Designing a minibinder for a Hyellaceae N-acetyltransferase domain-containing protein

The target is an N-acetyltransferase domain-containing protein from Hyellaceae, with this sequence: MDICAIAKLDLQVISQLYVSVFSSPPWNEDWEFTWAYERLNWIYQSQGFAGYIALDSKQILGAIMGHFVPFKGKKGFEIVEFLVAANYQNQGIGKKLLTQLELNLKQDNYDYIWLLTAKDSSAESFYCQRNYQRDCKIVLLNKEL

The starting minibinder is: MEAVYEYAENVEEFERLWREYLKERFGMSDEEVERLKREVFEDPEEFEEFFRRYGGAAERVRV

This is the structural model for those sequences.
């Protein structure tokens, strides 16, 4: 299995995986390919983009994507999308992707990483097992327009 | 990307398999696939790199 930096040509492949993963349990979301591509291309075009794919024998197994977030002279990174193919979950692929991103961000003198994930989920547990901590001082607020 | 892991002898065959996979799996029209191809690949070299990275599933099948 190889971990590769994301190039633009990979976005449409990642979009195929995105639809498959998020249209399936537990997400069961209604995604179309073009909506997934629009979102992933927007992330790719972000200032300070970094992302990696996991490949095994020409098959995409997962991807992690995010971008630089400056704050008070600190270099932050937001993980925006992180997915693993459903039939390859719990095989350490997510750990390898996150480890590669963290290593490269550390080499580039990043100070911290943040992300949003579902509260009390297996995703939150995955991050907490890797020493990510819930920030209890922050909430997400939204409003339909 | 199941269809494109199939054995393809060259980039032209790979493109045909890729196009059919998008149409069958994701319901894309020929026009939508052509638009996607133009948006993703600036030139033929980028499509050939796509083929090199994701094509040639012969390694999965005994050579």

Every structure and binding effect here is a computer prediction, not a measurement.

Does binding suffer with glutamine in place of the binder's Met1, leucine in place of Met28 and serine in place of Gly55? Met1 rests on the target's Val13 and Gln16, Met28 meets its Phe33, and Gly55 grazes its Lys58. It doesn't: predicted binding improves, and this mutant becomes the working design. Gln1 and Ser55 make no lasting contact, while Leu28 and now Leu22 lie against target Phe33. Better nonpolar cover for that ring may help.

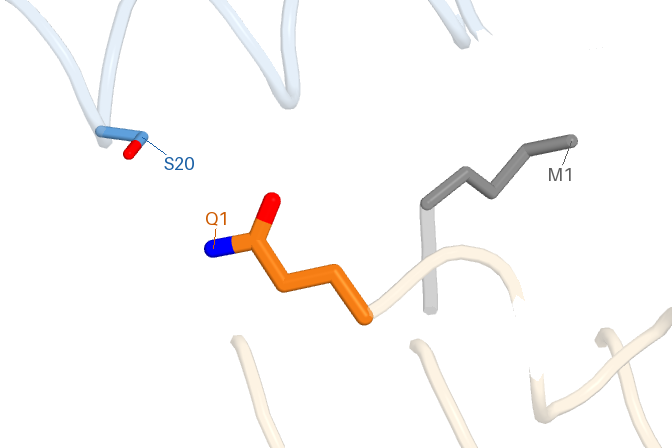
Glutamine in place of Met1 near target Ser20, overlaid on the new pose, with the old side chain gray, the new one orange and the target blue. These views use one predicted model apiece and draw its polar contacts as dashes; the text follows the consensus of the predictions, so the two can differ.

How should we class tyrosine in place of Arg25, arginine in place of Leu28 and glutamate in place of Phe41? The originals respectively brush target Ser20, cover Phe33 and cover Leu9. They are strongly affinity-reducing in the prediction, and are dropped. No reliable pose emerges, plausibly because two charges land on greasy patches.

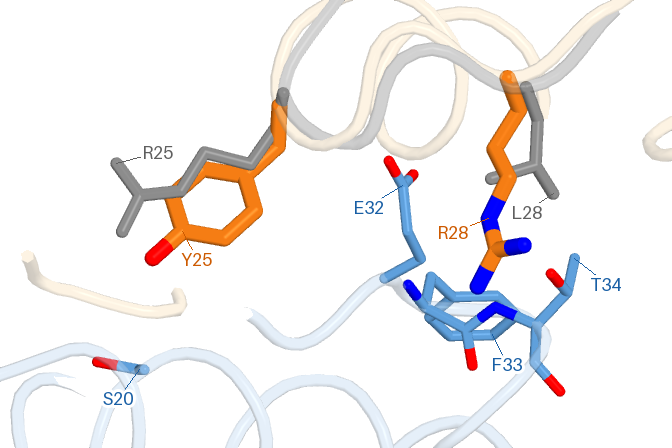
Tyrosine in place of Arg25 and arginine in place of Leu28, overlaid on the earlier pose near target Ser20 and Phe33.

Is the binder better with lysine in place of Val4, serine in place of Tyr7, phenylalanine in place of Tyr21 and methionine in place of Glu49? The first two have no steady partner, Tyr21 touches target Gln16, and Glu49 touches target Leu9. Yes, it is predicted to be better, and becomes the working design. Phe21 and Met49 keep those partners, and the binder's Tyr5 gains a hydrogen bond to Gln16. Methionine probably suits a leucine neighbor better than a charge does.

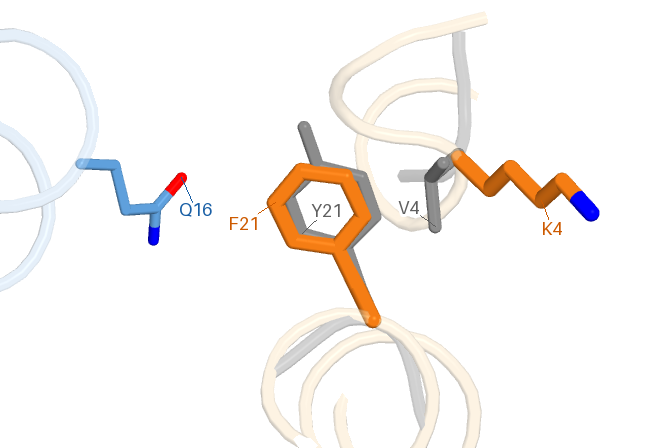
Phenylalanine in place of Tyr21 and lysine in place of Val4, with target Gln16.

Is binding harmed by leucine in place of Glu32, lysine in place of both Glu39 and Glu46, and glutamate in place of Arg52? Glu39 forms a salt bridge and backbone hydrogen bond with target Lys8 and also meets Tyr37 and Asn41. Glu32 and Glu46 skim the target, and Arg52 makes a backbone hydrogen bond with target Lys58. It is: predicted binding falls, so the working design stays. Lys39 hardly reaches Lys8, perhaps through charge repulsion, and several contacts with target Gln12 vanish.

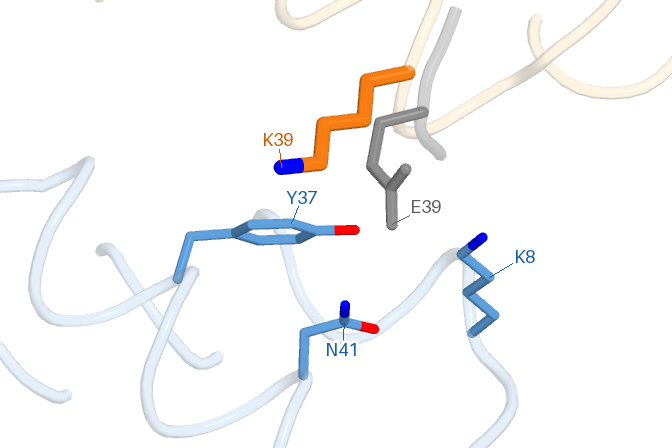
Lysine in place of Glu39, with target Lys8, Tyr37 and Asn41.

What is the effect of alanine in place of Glu6, histidine in place of Phe21, threonine in place of Val40 and glycine in place of Ser55? Phe21 leans on target Gln16 and Val40 on Leu9, Gln12 and Tyr37, while the others only brush the surface. Predicted affinity drops sharply, and the mutant is discarded. The binder docks differently, with His21 hydrogen-bonding to target Asp10 and Thr40 to Gln12 and Gln16. The added polarity may undermine the original fit.

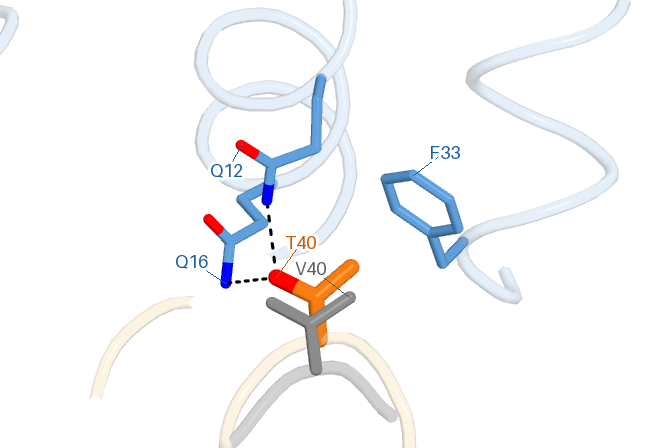
Threonine in place of Val40, overlaid on the new pose with target Gln12, Gln16 and Phe33.

Would arginine in place of Glu32, methionine in place of Leu36 and glutamate in place of Arg53 make a better binder? Glu32 grazes target Thr34, Leu36 touches Gln12, Phe33 and Tyr37, and Arg53 lies on Leu55 and salt-bridges Asp10. No, the prediction is poorer, and we keep the working design. Arg32 gains a hydrogen bond to Thr34, but Met36 loses Gln12 and Glu53 leaves Asp10, which probably repels it.

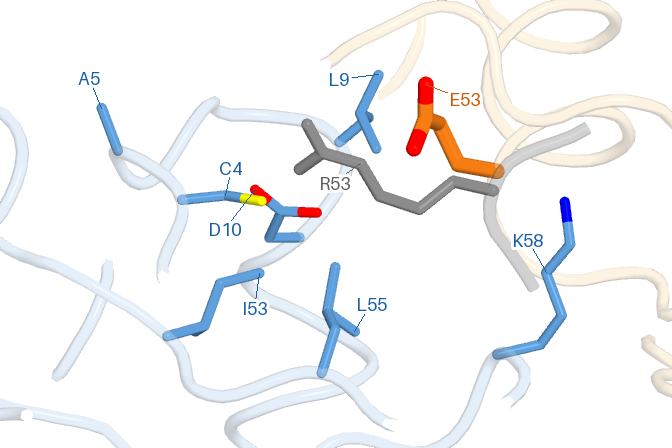
Glutamate in place of Arg53, with target Leu9, Asp10, Leu55 and Lys58.

Do lysine in place of Glu9, methionine in place of Phe26 and glycine in place of Ala58 damage binding? Only Phe26 has steady partners, the target's Gln16, Val19 and Phe33. They do, by prediction, and are left behind. Met26 keeps the same neighbors, though the binder's Glu39 loses its salt bridge. A flexible chain may fill the space less well than a ring, and glycine may loosen its helix.

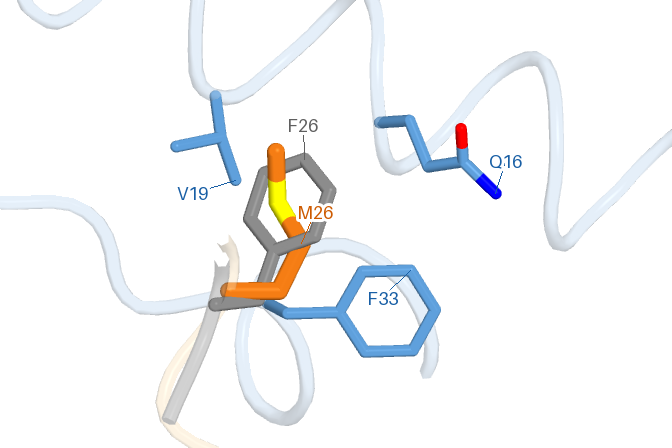
Methionine in place of Phe26, with target Gln16, Val19 and Phe33.

Where do tryptophan in place of Leu36, isoleucine in place of Phe50 and glutamine in place of Arg53 leave affinity? Leu36 sits against target Gln12, Phe33 and Tyr37, Phe50 against Gln12 and Val13, and Arg53 against Asp10 and Leu55. It is predicted to be far lower, so the mutant is rejected. No convincing complex forms. Crowding by tryptophan, a missing ring and a lost charge could each contribute.

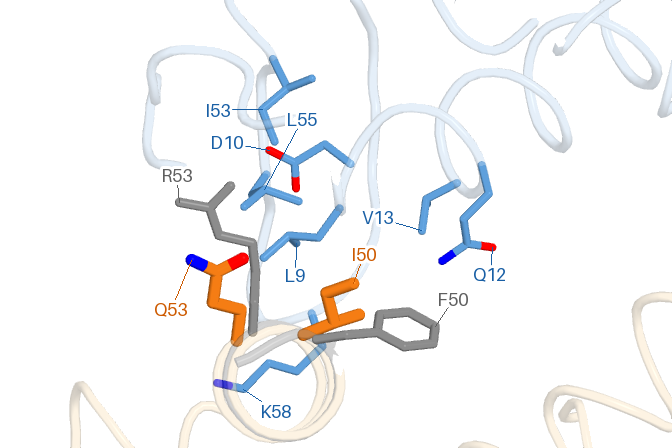
Glutamine in place of Arg53 and isoleucine in place of Phe50, overlaid on the earlier pose near target Asp10, Gln12 and Val13.

Do lysine in place of Glu2, alanine in place of Glu42 and lysine in place of Gly56 beat the working design? Neither glutamate has a steady partner, and Gly56 just reaches target Lys58. Yes, predicted binding is stronger, and this is the new working design. Lys56 now lies against Lys58, presumably through its hydrocarbon stem. A steadier helix or the binder's reduced negative charge might also help.

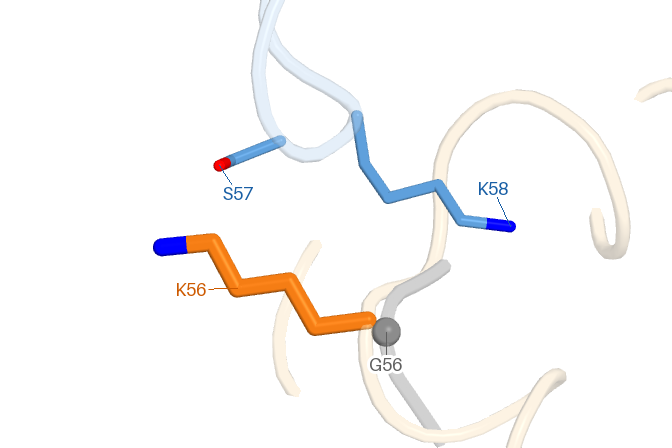
Lysine in place of Gly56, with target Ser57 and Lys58.

Does binding weaken with methionine in place of Phe26, threonine in place of Val40 and serine in place of Arg62? Phe26 covers target Gln16, Val19 and Phe33, Val40 covers Leu9, Gln12 and Tyr37, and Arg62 has no steady contact. It does in the model, so nothing carries forward. Met26 loses Val19, and Thr40 loses Gln12 while hydrogen-bonding to Tyr37. That bond apparently cannot repay the lost packing.

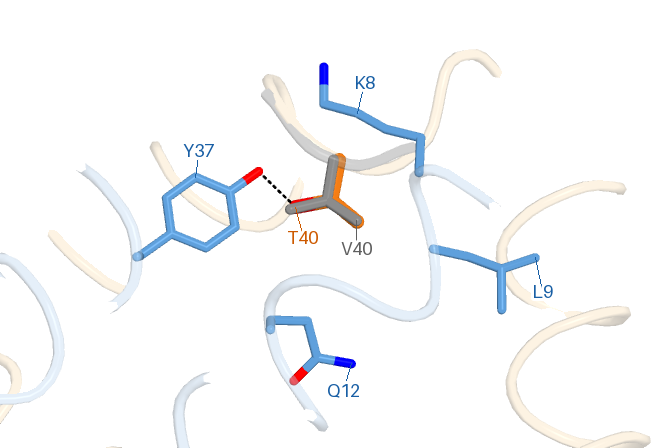
Threonine in place of Val40, with target Leu9, Gln12 and Tyr37.

Which way does affinity go with methionine in place of Phe26, alanine in place of Met49 and valine in place of Phe51? Phe26 meets target Gln16, Val19 and Phe33, Met49 meets Leu9, and Phe51 has no steady target partner. It falls steeply in the prediction, and the mutant is dropped. Met26 again misses Val19, and Ala49 scarcely reaches Leu9. Smaller side chains probably leave gaps, perhaps inside the binder too.

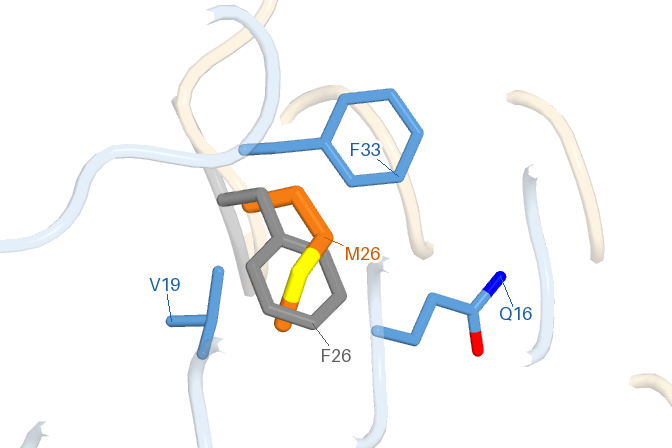
Methionine in place of Phe26, with target Gln16, Val19 and Phe33.

Are we better off with phenylalanine in place of Leu22, methionine in place of Phe50, glutamine in place of Arg53 and leucine in place of Tyr54? Leu22 touches target Gln16 and Phe33, Phe50 touches Gln12 and Val13, and Arg53 and Tyr54 both bond to Asp10. No, predicted binding is much poorer, and the working design stands. The pose is uncertain, possibly because both polar links to Asp10 are removed.

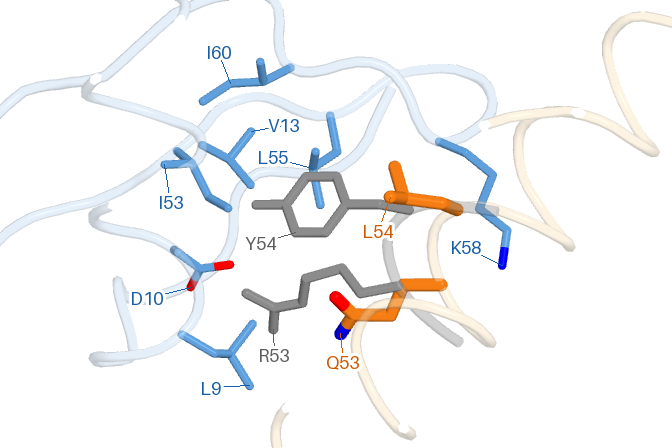
Leucine in place of Tyr54 and glutamine in place of Arg53, overlaid on the earlier pose near target Asp10, Val13 and Leu55.

Is there a cost to lysine in place of Glu39 and leucine in place of both Phe41 and Glu46? Glu39 engages target Lys8 and Tyr37, Phe41 rests on Leu9, and Glu46 grazes it. There is a large predicted cost, so these are set aside. With no dependable pose to inspect, a positive charge beside Lys8 is only a suspect.

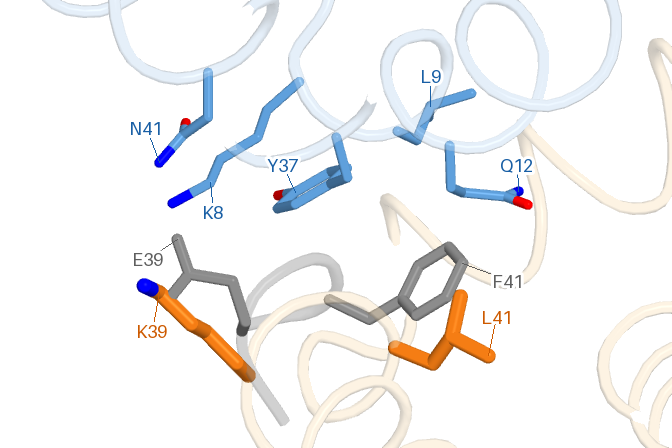
Lysine in place of Glu39 and leucine in place of Phe41, overlaid on the earlier pose near target Lys8, Leu9 and Tyr37.

How do methionine in place of Phe50, isoleucine in place of Tyr54 and tyrosine in place of Glu59 rate? Phe50 and Tyr54 share target Val13, Tyr54 hydrogen-bonds to Asp10, and Glu59 lies against Lys58. They rate as strongly affinity-reducing in the model, and are not kept. The binder finds no clear placement, which suggests the two original rings matter.

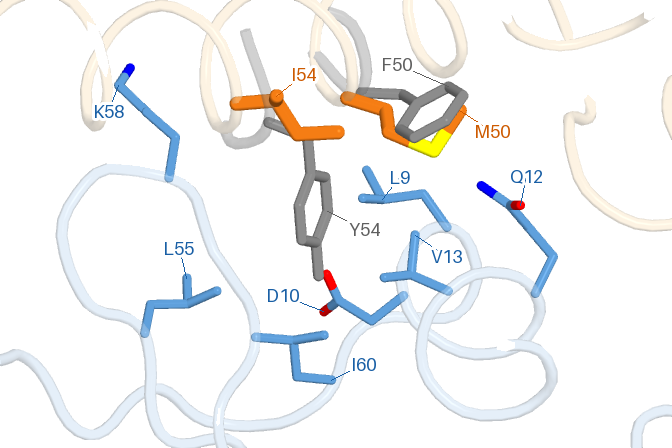
Isoleucine in place of Tyr54 and methionine in place of Phe50, overlaid on the earlier pose near target Asp10, Gln12 and Val13.

Does a mutant with histidine in place of Arg25, lysine in place of Glu39 and glutamine in place of Arg53 bind better? Arg25 skims target Ser20, Glu39 meets Lys8 and Tyr37, and Arg53 pairs with Asp10. No, it is predicted to be far poorer, and is discarded. Its pose is unreliable, perhaps because charge matching is spoiled at both Lys8 and Asp10.

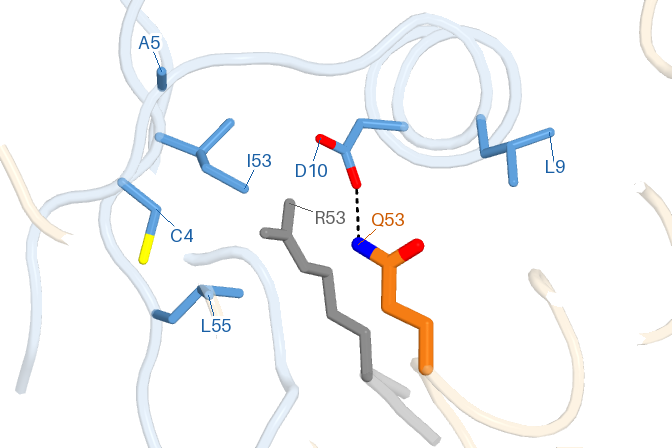
Glutamine in place of Arg53, with target Leu9, Asp10 and Leu55.

Is binding hurt by leucine in place of Trp18, phenylalanine in place of Arg53 and glutamine in place of Glu59? Trp18 packs against and hydrogen-bonds to target Gln12, Arg53 salt-bridges Asp10, and Glu59 touches Lys58. It is, badly, in the prediction, so the working design remains. No trustworthy pose appears, and a likely reason is that neither leucine nor phenylalanine can supply those polar bonds.

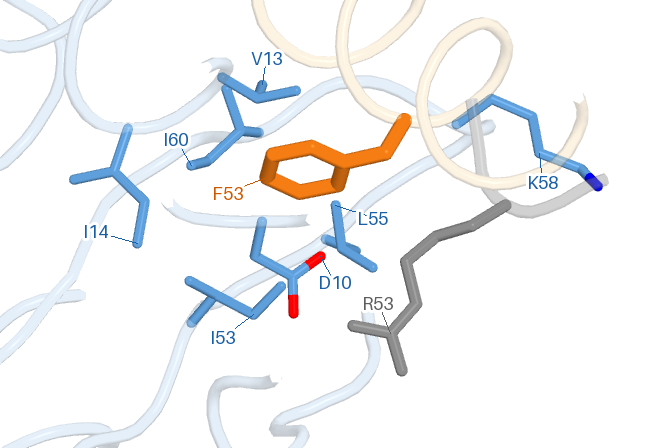
Phenylalanine in place of Arg53, overlaid on the earlier pose near target Asp10, Val13 and Leu55.

What becomes of affinity with phenylalanine in place of Tyr5, valine in place of Phe26 and asparagine in place of Ser55? Tyr5 hydrogen-bonds to target Gln16, Phe26 spans Gln16, Val19 and Phe33, and Ser55 brushes Lys58. Predicted affinity is greatly reduced, and the mutant is dropped. The model cannot place it confidently. Phe5 lacks tyrosine's hydroxyl, and valine is probably too short to span the patch.

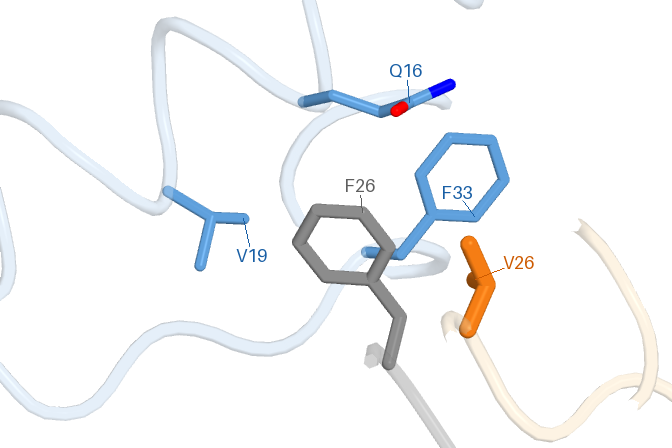
Valine in place of Phe26, with target Gln16, Val19 and Phe33.

Do lysine in place of Phe41, valine in place of Ala58 and lysine in place of Glu59 give a better binder? Phe41 covers target Leu9, while Glu59 and, faintly, Ala58 touch target Lys58. No, the predicted binding is much worse, and they are rejected. The pose shifts: Lys41 makes a backbone hydrogen bond with target Lys8, the other two lose contact, and Tyr5 and Trp18 lose their hydrogen bonds. As with glutamate earlier, a charge at position 41 seems a poor match for Leu9.

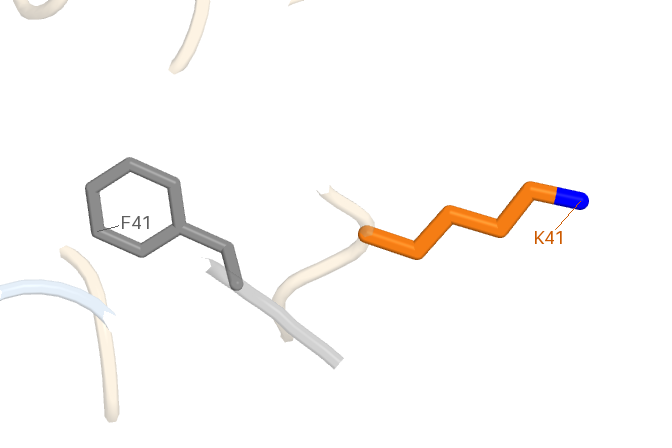
Lysine in place of Phe41, overlaid on the new pose, with no target residue near enough to draw.

The best design overall is the working design that gained Lys2, Ala42 and Lys56, on top of Gln1, Leu28 and Ser55 and then Lys4, Ser7, Phe21 and Met49. It has a confidently modelled interface and is predicted to bind far better than the start. Its sequence is: QKAKYESAENVEEFERLWREFLKERFGLSDEEVERLKREVFADPEEFEMFFRRYSKAAERVRV

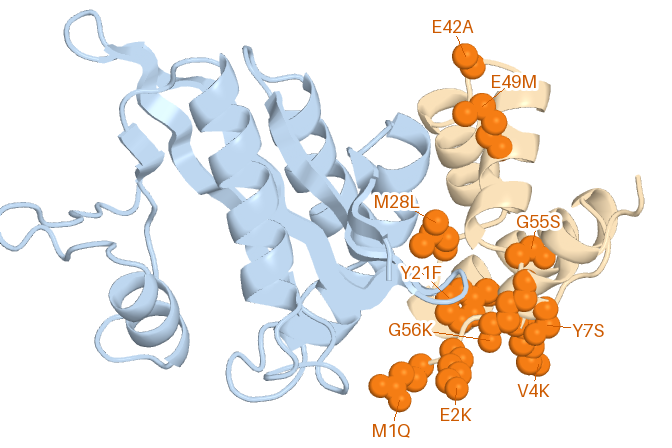
The final complex, with the target pale blue, the binder pale orange and side chains that differ from the start as orange spheres.

What does this target want? Mutations always came in groups, so each position's role is an inference. The predictions favor nonpolar cover for its exposed helices: the binder's Leu22, Phe26, Leu28 and Leu36 around target Phe33, Val40, Phe41 and Met49 around Leu9, Phe50 and Tyr54 on Val13, and Phe21 on Gln16.

They also favor matched polar partners, with the binder's Trp18 for target Gln12, Tyr5 for Gln16, and Arg53 and Tyr54 for Asp10. Glu39 suits the area around target Lys8 and Tyr37, and the long side chains of Lys56 and Glu59 suit Lys58. They argue against lysine at binder position 39, losing the positive charge at 53, charges at 28 or 41, threonine at 40, and giving up the rings at 18, 26, 50 and 54.